Student: A valine on a strand of the bacterial chemotaxis protein CheW touches all three CDR loops of this nanobody. What happens as those loops change?

The CheW target: MSDITTLQYLTFALGEEVFALETGCVREVIELVPVTRIPKTPPFMRGVINLRGHAVPVVDLRIKFDMPTAHDTVNTCIIIVDVEVEGENCYMGAIVDSVREVFEMTSDQINPPPRMGTSIRADFIRGMGKQNEEFIMILDIGKVFSQEELALVLEKEGTEA

The starting nanobody: QVQLQESGGGLVQAGGSLRLSCTVSGRISPPSTIGWFRQAAGKGREFVAAMRLLFGTTYHTDSVKGRFTISKDSAKNTMYLQMNSLKPEDTAVYYCAHHRSSGIDVDDEYYYNWGQGTQVTVSS

Here is the predicted structure of the unmutated complex.
């Protein structure tokens, strides 16, 4: 009984690829709601949503990862995650093509990230898992949101910054 | 379109048990929560319990915690509310409702699809 841990993962799709992130950072998942654009932000920064009276910045992962499909459908979801920005936790939204399920995976089932050239930066990827003969790319969601990009959005929302 | 139908209500003596069913027709997307609400005569609707379908977790208001259990049977597309140790104060029309988020909201304004309701009467 070595250092094997069991963690819960939320799987989702970007185009035809399956990704996952650890549920420990997931606040909730919602269907796509109207997004208020913020001028002069990168294309993947879709803007801000109103989540029960709170403004939550939203990143479009399909655009950030340069995926071929960026059309919103009835299946499009926003994954609300808790991330650390400049020493403080804040909520961020991630737009994905669909969410699939939540499943458990042990640490010995997770392999190092692939060395093959992908369009997705290697430091965004925590590892690779497998479920039902399907490979799943596990994201390090905290790395996906760069602090510089988040600071730009947070400054525009908060005039005090 | 999602349609919800409650059943299983009725008259029961205090201390008794009753199981309500919420049968779902139509597509429920993974980031959904099914909630149970109740409304006593002359009162507003109040939150009872909910299940986050994506995560399988459940939440209960304090007054029913330990007495009521929410569960599902995915093969029958049905959610259940098992009500034990019933009290006269539990007398109400019970509704199941659909929220298009994996979050838990106790305010009924966030639920868009509602069943017709089923009457539960607990005699003293």
């Amino acid at each position: 009984m070595s250092d094997i841990t069991t963690l819960q993962y939320l799987t989702f799709a970007l185009g035809e690829e399956v990704f996952a992130l650890e549920t420990g950072c997931v606040r909730e998942v919602i269907e796509l709601v109207p997004v208020t654009r913020i001028p002069k932000t990168p294309p993947f920064m879709r803007g801000v949503i109103n989540l029960r009276g709170h403004a939550v910045p939203v990143v479009d992962l399909r655009i950030k990862f340069d995926m071929p499909t960026a059309h919103d459908t009835v299946n499009t979801c926003i994954i609300i995650v808790d991330v650390e920005v400049e020493g403080e936790n804040c909520y961020m939204g991630a737009i994905v093509d669909s969410v699939r399920e939540v499943f458990e995976m042990t640490s010995d089932q997770i392999n190092p990230p692939p060395r093959m050239g992908t369009s997705i930066r290697a430091d965004f990827i925590r590892g690779m898992g497998k479920q039902n003969e399907e490979f799943i790319m596990i994201l390090d969601i905290g790395k996906v949101f760069s602090q510089e990009e988040l600071a730009l959005v947070l400054e525009k929302e908060g005039t005090e910054a | 379109q999602v349609q919800l139908q409650e059943s299983g209500g009725g008259l029961v003596q205090a201390g008794g048990s009753l199981r309500l069913s919420c049968t779902v027709s139509g597509r429920i997307s993974p980031p959904s929560t099914i909630g149970w609400f109740r409304q006593a005569a002359g009162k507003g609707r109040e939150f009872v319990a909910a299940m986050r379908l994506l995560f399988g977790t459940t939440y209960h208001t304090d007054s029913v915690k330990g007495r009521f259990t929410i569960s599902k049977d995915s093969a029958k597309n049905t959610m259940y509310l098992q009500m034990n140790s019933l009290k006269p104060e539990d007398t109400a029309v019970y509704y199941c409702a659909h929220h298009r988020s994996s979050g838990i909201d106790v305010d009924d304004e966030y639920y868009y699809n509602w069943g017709q309701g089923t009457q539960v009467t607990v005699s003293s």

Tutor: That is target V29, numbering sequentially along each chain. Every structure and binding outcome here comes from a prediction model, not from measurement. Each variant is made from, and compared with, the best design so far, called the reference.

Student: What does R100H/D105K do in the nanobody's CDR3?

Tutor: It is predicted to weaken binding greatly, leaving no reliable pose. Binder R100 forms a salt bridge with target E31, and binder D105 with target R52. Histidine is shorter and mostly neutral, while lysine puts like charges together. Either could be responsible.

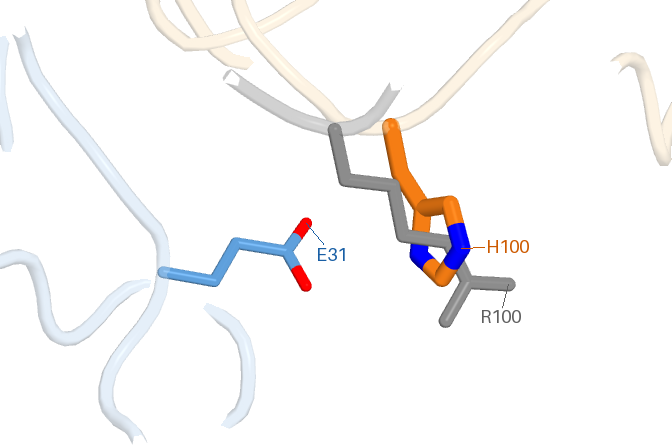
R100H beside target E31, with the old side chain gray, the new one orange and target residues blue. Here and below, any dashes link polar atoms that lie close in one sampled model; the text goes by what most predictions agree on, which may be fewer bonds.

Student: And R100V alone?

Tutor: Again a large predicted loss, with the placement uncertain. Valine has neither arginine's charge nor its reach, and target E31 probably favors at least one of these.

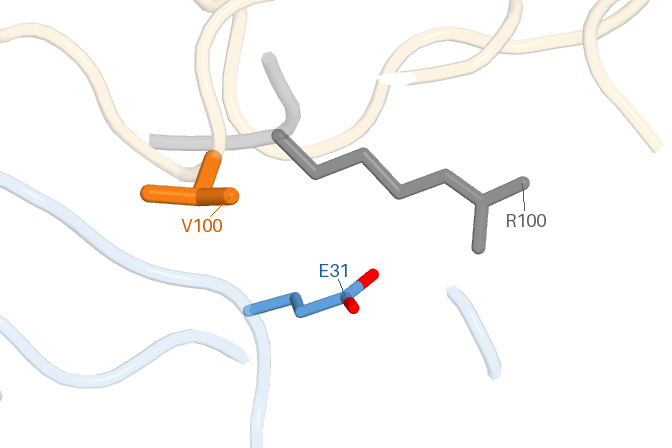
R100V near target E31.

Student: What about F55V in CDR2?

Tutor: It is expected to reduce affinity sharply. The phenylalanine lies against target T23 and V102. No dependable pose emerges, but valine is presumably too small to cover that surface.

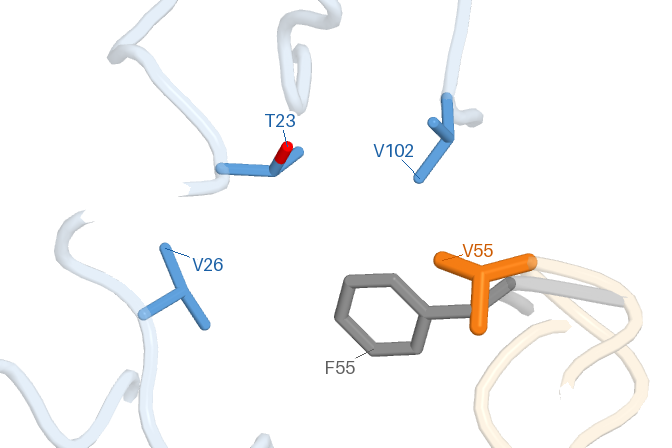
F55V laid onto the reference pose, with target T23, V26 and V102.

Student: How does R27N/S101W fare?

Tutor: The predicted loss is large, and the pose unresolved. Binder R27, in CDR1, hydrogen-bonds to target N75, while S101, in CDR3, hydrogen-bonds to target E28 and touches I30. Asparagine may fall short, or tryptophan may not fit.

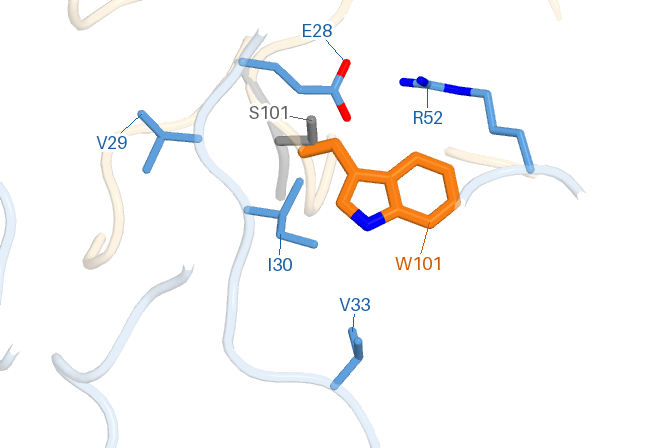
S101W among target E28, V29, I30, V33 and R52.

Student: And S102H, one position along?

Tutor: It is predicted to weaken binding severely, with no trustworthy placement. Binder S102 pairs backbone to backbone with target V29 and also hydrogen-bonds to that backbone through its side chain. A histidine ring probably cannot sit so close.

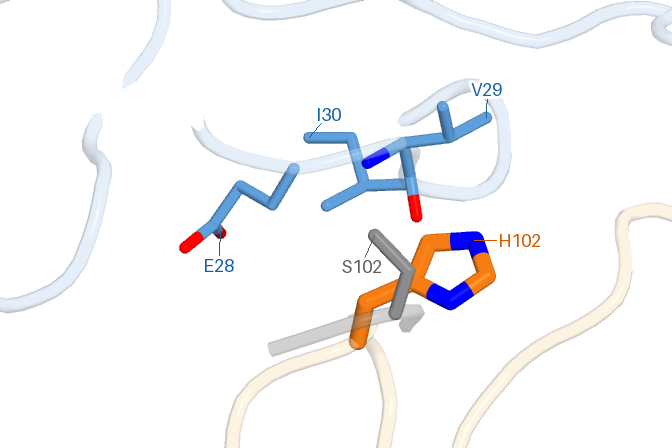
S102H beside target E28, V29 and I30.

Student: What does G103Y do in the same loop?

Tutor: It is expected to enhance affinity and becomes the reference. Glycine only grazes target E28, whereas tyrosine rests against E28 and R52, plausibly filling vacant space. Binder S29 also gains contact with target E31, and F55 with target V29. The gain comes although binder D105 loses its salt bridge and S102 its packing against target V29.

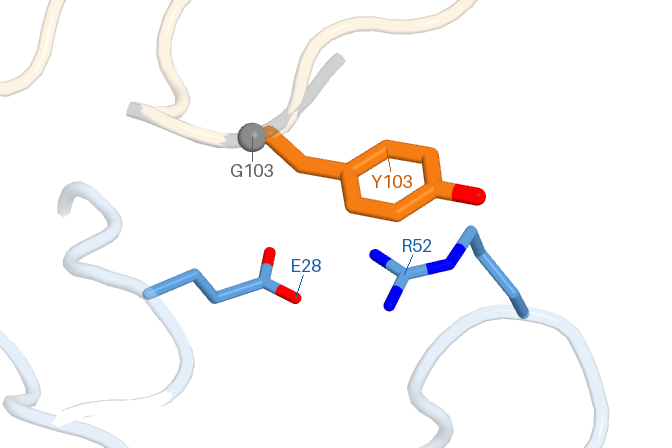
G103Y with target E28 and R52.

Student: And Y112D, late in CDR3?

Tutor: That is a predicted gain, and it is carried forward. Neither residue consistently touches CheW, so the contacts do not explain it.

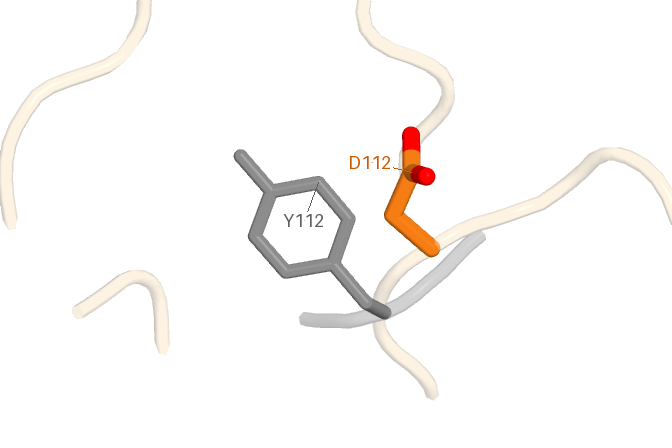
Y112D, with no target residue close enough to draw.

Student: What about L54N/Y103N?

Tutor: Expected affinity falls steeply, and the pose becomes uncertain. Binder L54, in CDR2, nestles among target L10, V29, V99, E101 and V102, a mostly hydrophobic patch that should suit asparagine poorly. But the tyrosine that meets target E28 and R52 goes too, so the cause is unsettled.

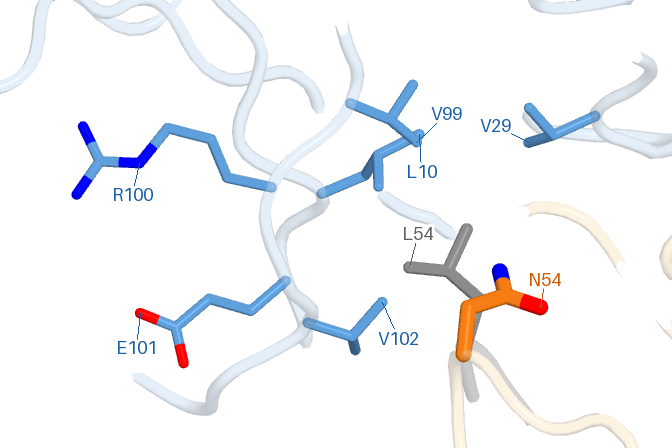
L54N laid onto the reference pose, with target L10, V29, V99, R100, E101 and V102.

Student: How does P31I in CDR1 compare?

Tutor: It is predicted to weaken binding. Isoleucine keeps proline's contacts with target V29, I30 and C77 and adds E31 and V99. However, binder S29 loses its hydrogen bond and packing with target E31, and binder P30 leaves V99. The larger side chain may displace its neighbors, so extra contacts need not help.

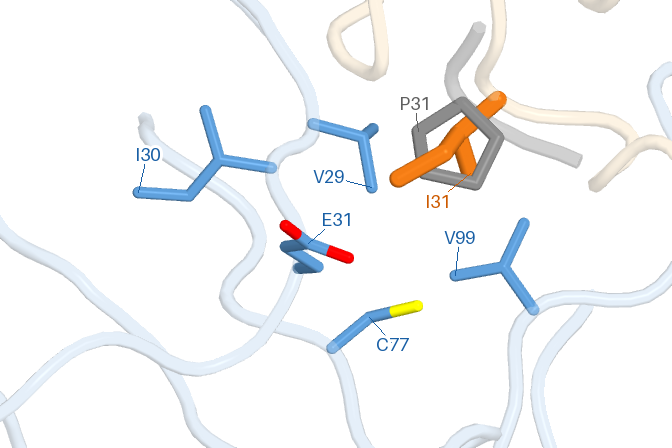
P31I among target V29, I30, E31, C77 and V99.

Student: And I104L in CDR3?

Tutor: It brings a predicted loss. Neither isomer holds a contact with CheW, but binder R100 loses its salt bridge to target E31, perhaps through a shift in the loop.

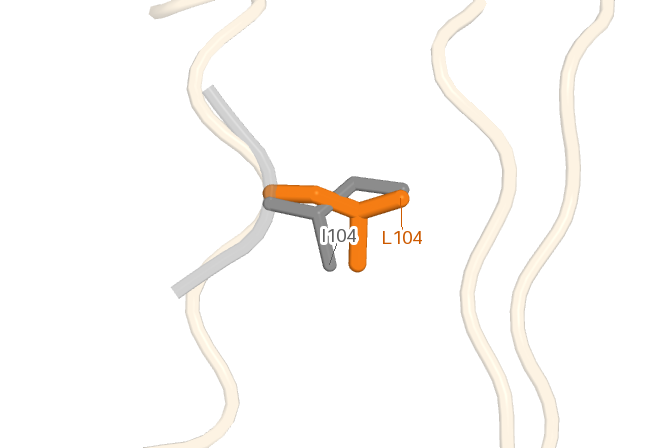
I104L, with no target residue close enough to draw.

Student: What happens with P31V/Y103R?

Tutor: The pair is predicted to strengthen binding and becomes the reference. Valine keeps target V29 and I30 but releases C77. Arginine, like tyrosine, lies along target E28 and R52, a charge match for the former and a mismatch for the latter. Binder S102 regains its packing against target V29, while binder S29 loses its hydrogen bond to E31 and P30 its contact with V99. Neither substitution can be credited alone.

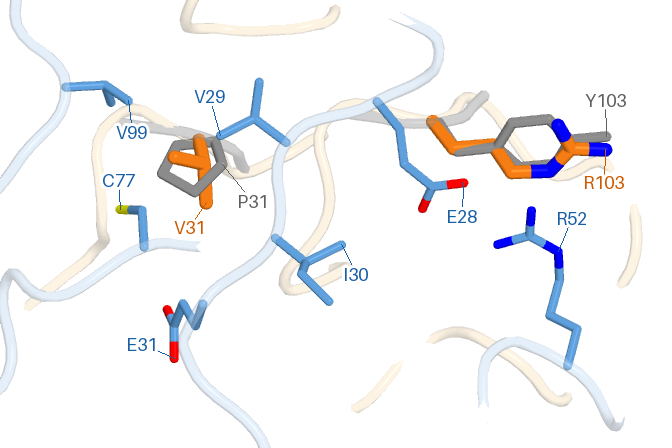
P31V/Y103R with target E28, V29, I30, E31, R52, C77 and V99.

Student: And P30K in CDR1?

Tutor: Predicted affinity is essentially unchanged, so the reference stays. Proline now only brushes target V99, whereas lysine lies against it and hydrogen-bonds to the backbone of target R100. Meanwhile the binder's own R100 loses a backbone hydrogen bond to target E31, so the effects may cancel.

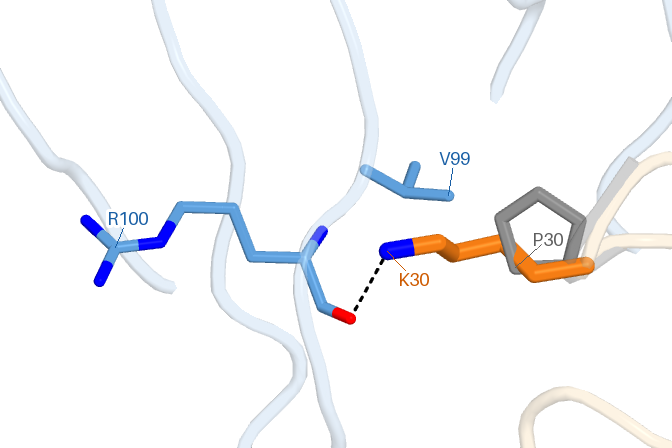
P30K beside target V99 and R100.

Student: What about V31P/H99Q?

Tutor: It is expected to reduce affinity. Proline restores contact with target C77, binder S29's hydrogen bond to E31 and binder P30's contact with V99, but binder S102 loses its packing against target V29. Position 99, in CDR3, has no lasting contact either way. This hints that valine helps at 31, though glutamine could be the cause.

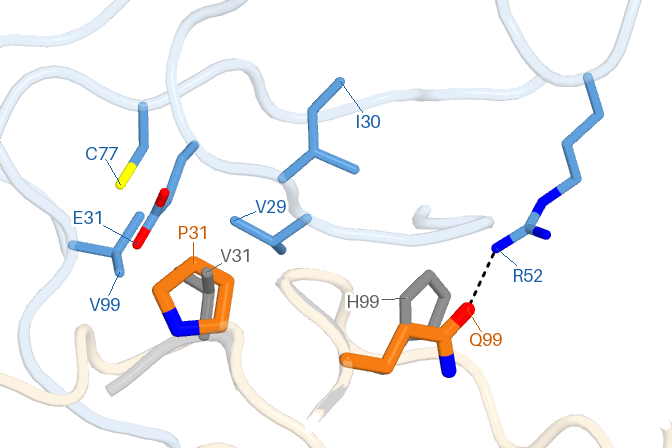
V31P/H99Q with target V29, I30, E31, R52, C77 and V99.

Student: And V106P in CDR3?

Tutor: No appreciable change is predicted, and it is not kept. Neither residue stays in touch with CheW, and the loop apparently tolerates proline here.

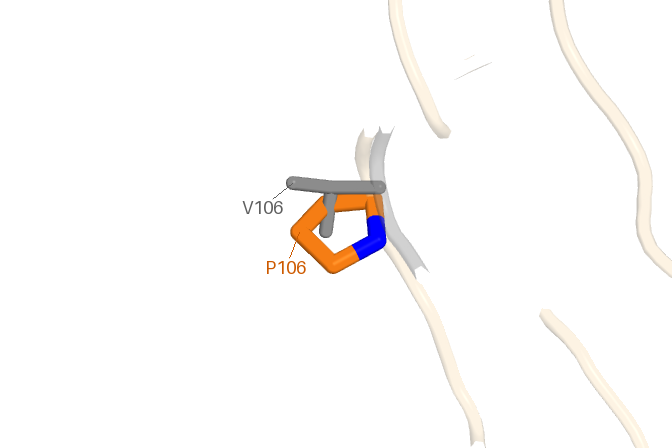
V106P, with no target residue close enough to draw.

Student: How does I34L/H99L fare, in CDR1 and CDR3?

Tutor: It gives a predicted gain and becomes the reference. Neither position steadily contacts CheW before or after, but binder R103 now forms a salt bridge with target E28. One or both leucines may adjust how the loops sit.

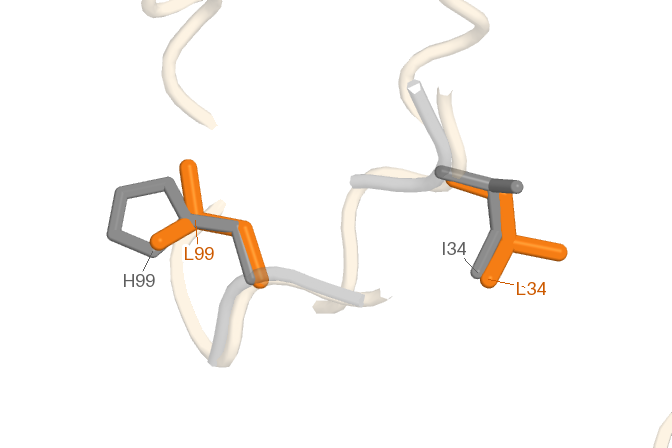
I34L/H99L, with no target residue close enough to draw.

Student: What does V31I/L54D do?

Tutor: It is predicted to weaken binding drastically, with no credible pose. Aspartate would bring a negative charge into leucine's hydrophobic patch, beside target E101. Isoleucine also enlarges the side chain facing target V29 and I30, and fared poorly there earlier, so both may contribute.

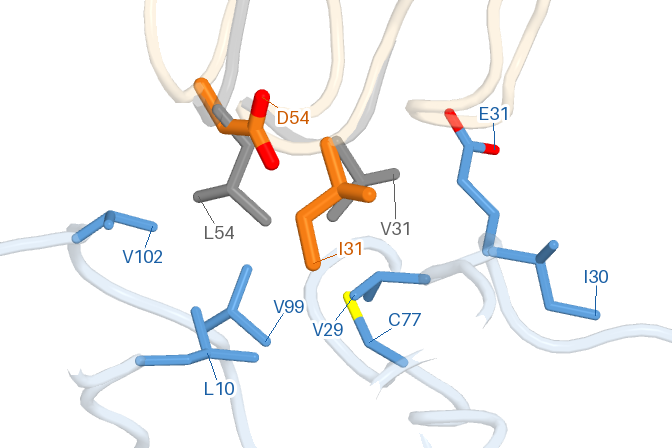
V31I/L54D laid onto the reference pose, with target L10, V29, I30, E31, C77, V99 and V102.

Student: And S29E/S102G?

Tutor: A large loss is predicted, and the placement is unreliable. Binder S29 touches target E31, which would likely repel a glutamate. Glycine at binder 102 removes the hydroxyl that bonds to target V29's backbone and may loosen the loop. The two effects cannot be separated.

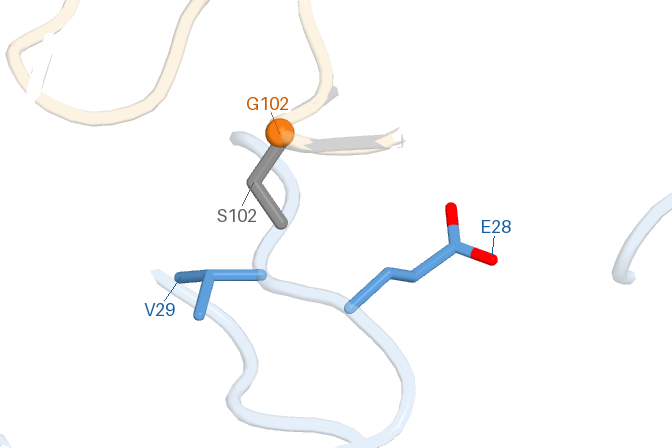
S102G laid onto the reference pose, with target E28 and V29.

Student: Which design comes out best overall?

Tutor: The one carrying P31V/I34L/H99L/G103R/Y112D relative to the start. It is expected to enhance affinity greatly, and its interface is modelled with confidence.

Its sequence: QVQLQESGGGLVQAGGSLRLSCTVSGRISPVSTLGWFRQAAGKGREFVAAMRLLFGTTYHTDSVKGRFTISKDSAKNTMYLQMNSLKPEDTAVYYCAHLRSSRIDVDDEYYDNWGQGTQVTVSS

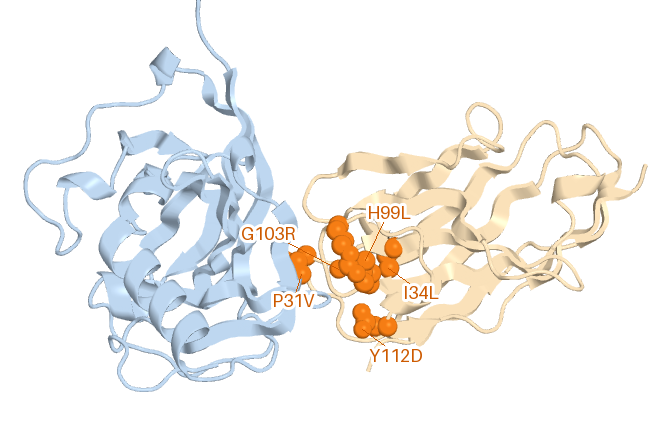
The final complex, with CheW pale blue, the nanobody pale orange and side chains that differ from the start as orange spheres.

Student: So what does CheW want from a binder?

Tutor: The predictions favor hydrophobic cover around target V29: leucine at binder 54, the large ring of F55 against target T23 and V102, and a compact residue such as valine at binder 31. Along the target strand from E28 to E31, they favor serines at binder 101 and 102 for close hydrogen bonding, and arginine at binder 100, which still rests against E31 in the final design, though without its original salt bridge. Binder 103 suits a long or aromatic side chain spanning target E28 and R52, with arginine able to pair with E28. At the edges, binder R27, S29 and Y110 meet target V74, E31 and R52, respectively.

They disfavor shrinking binder 55 or 100, histidine at 102, and isoleucine at 31 or leucine at 104. On the less certain evidence of paired substitutions, they also disfavor polar or acidic residues at binder 54, bulk at 101, glycine at 102 and an acid facing target E31.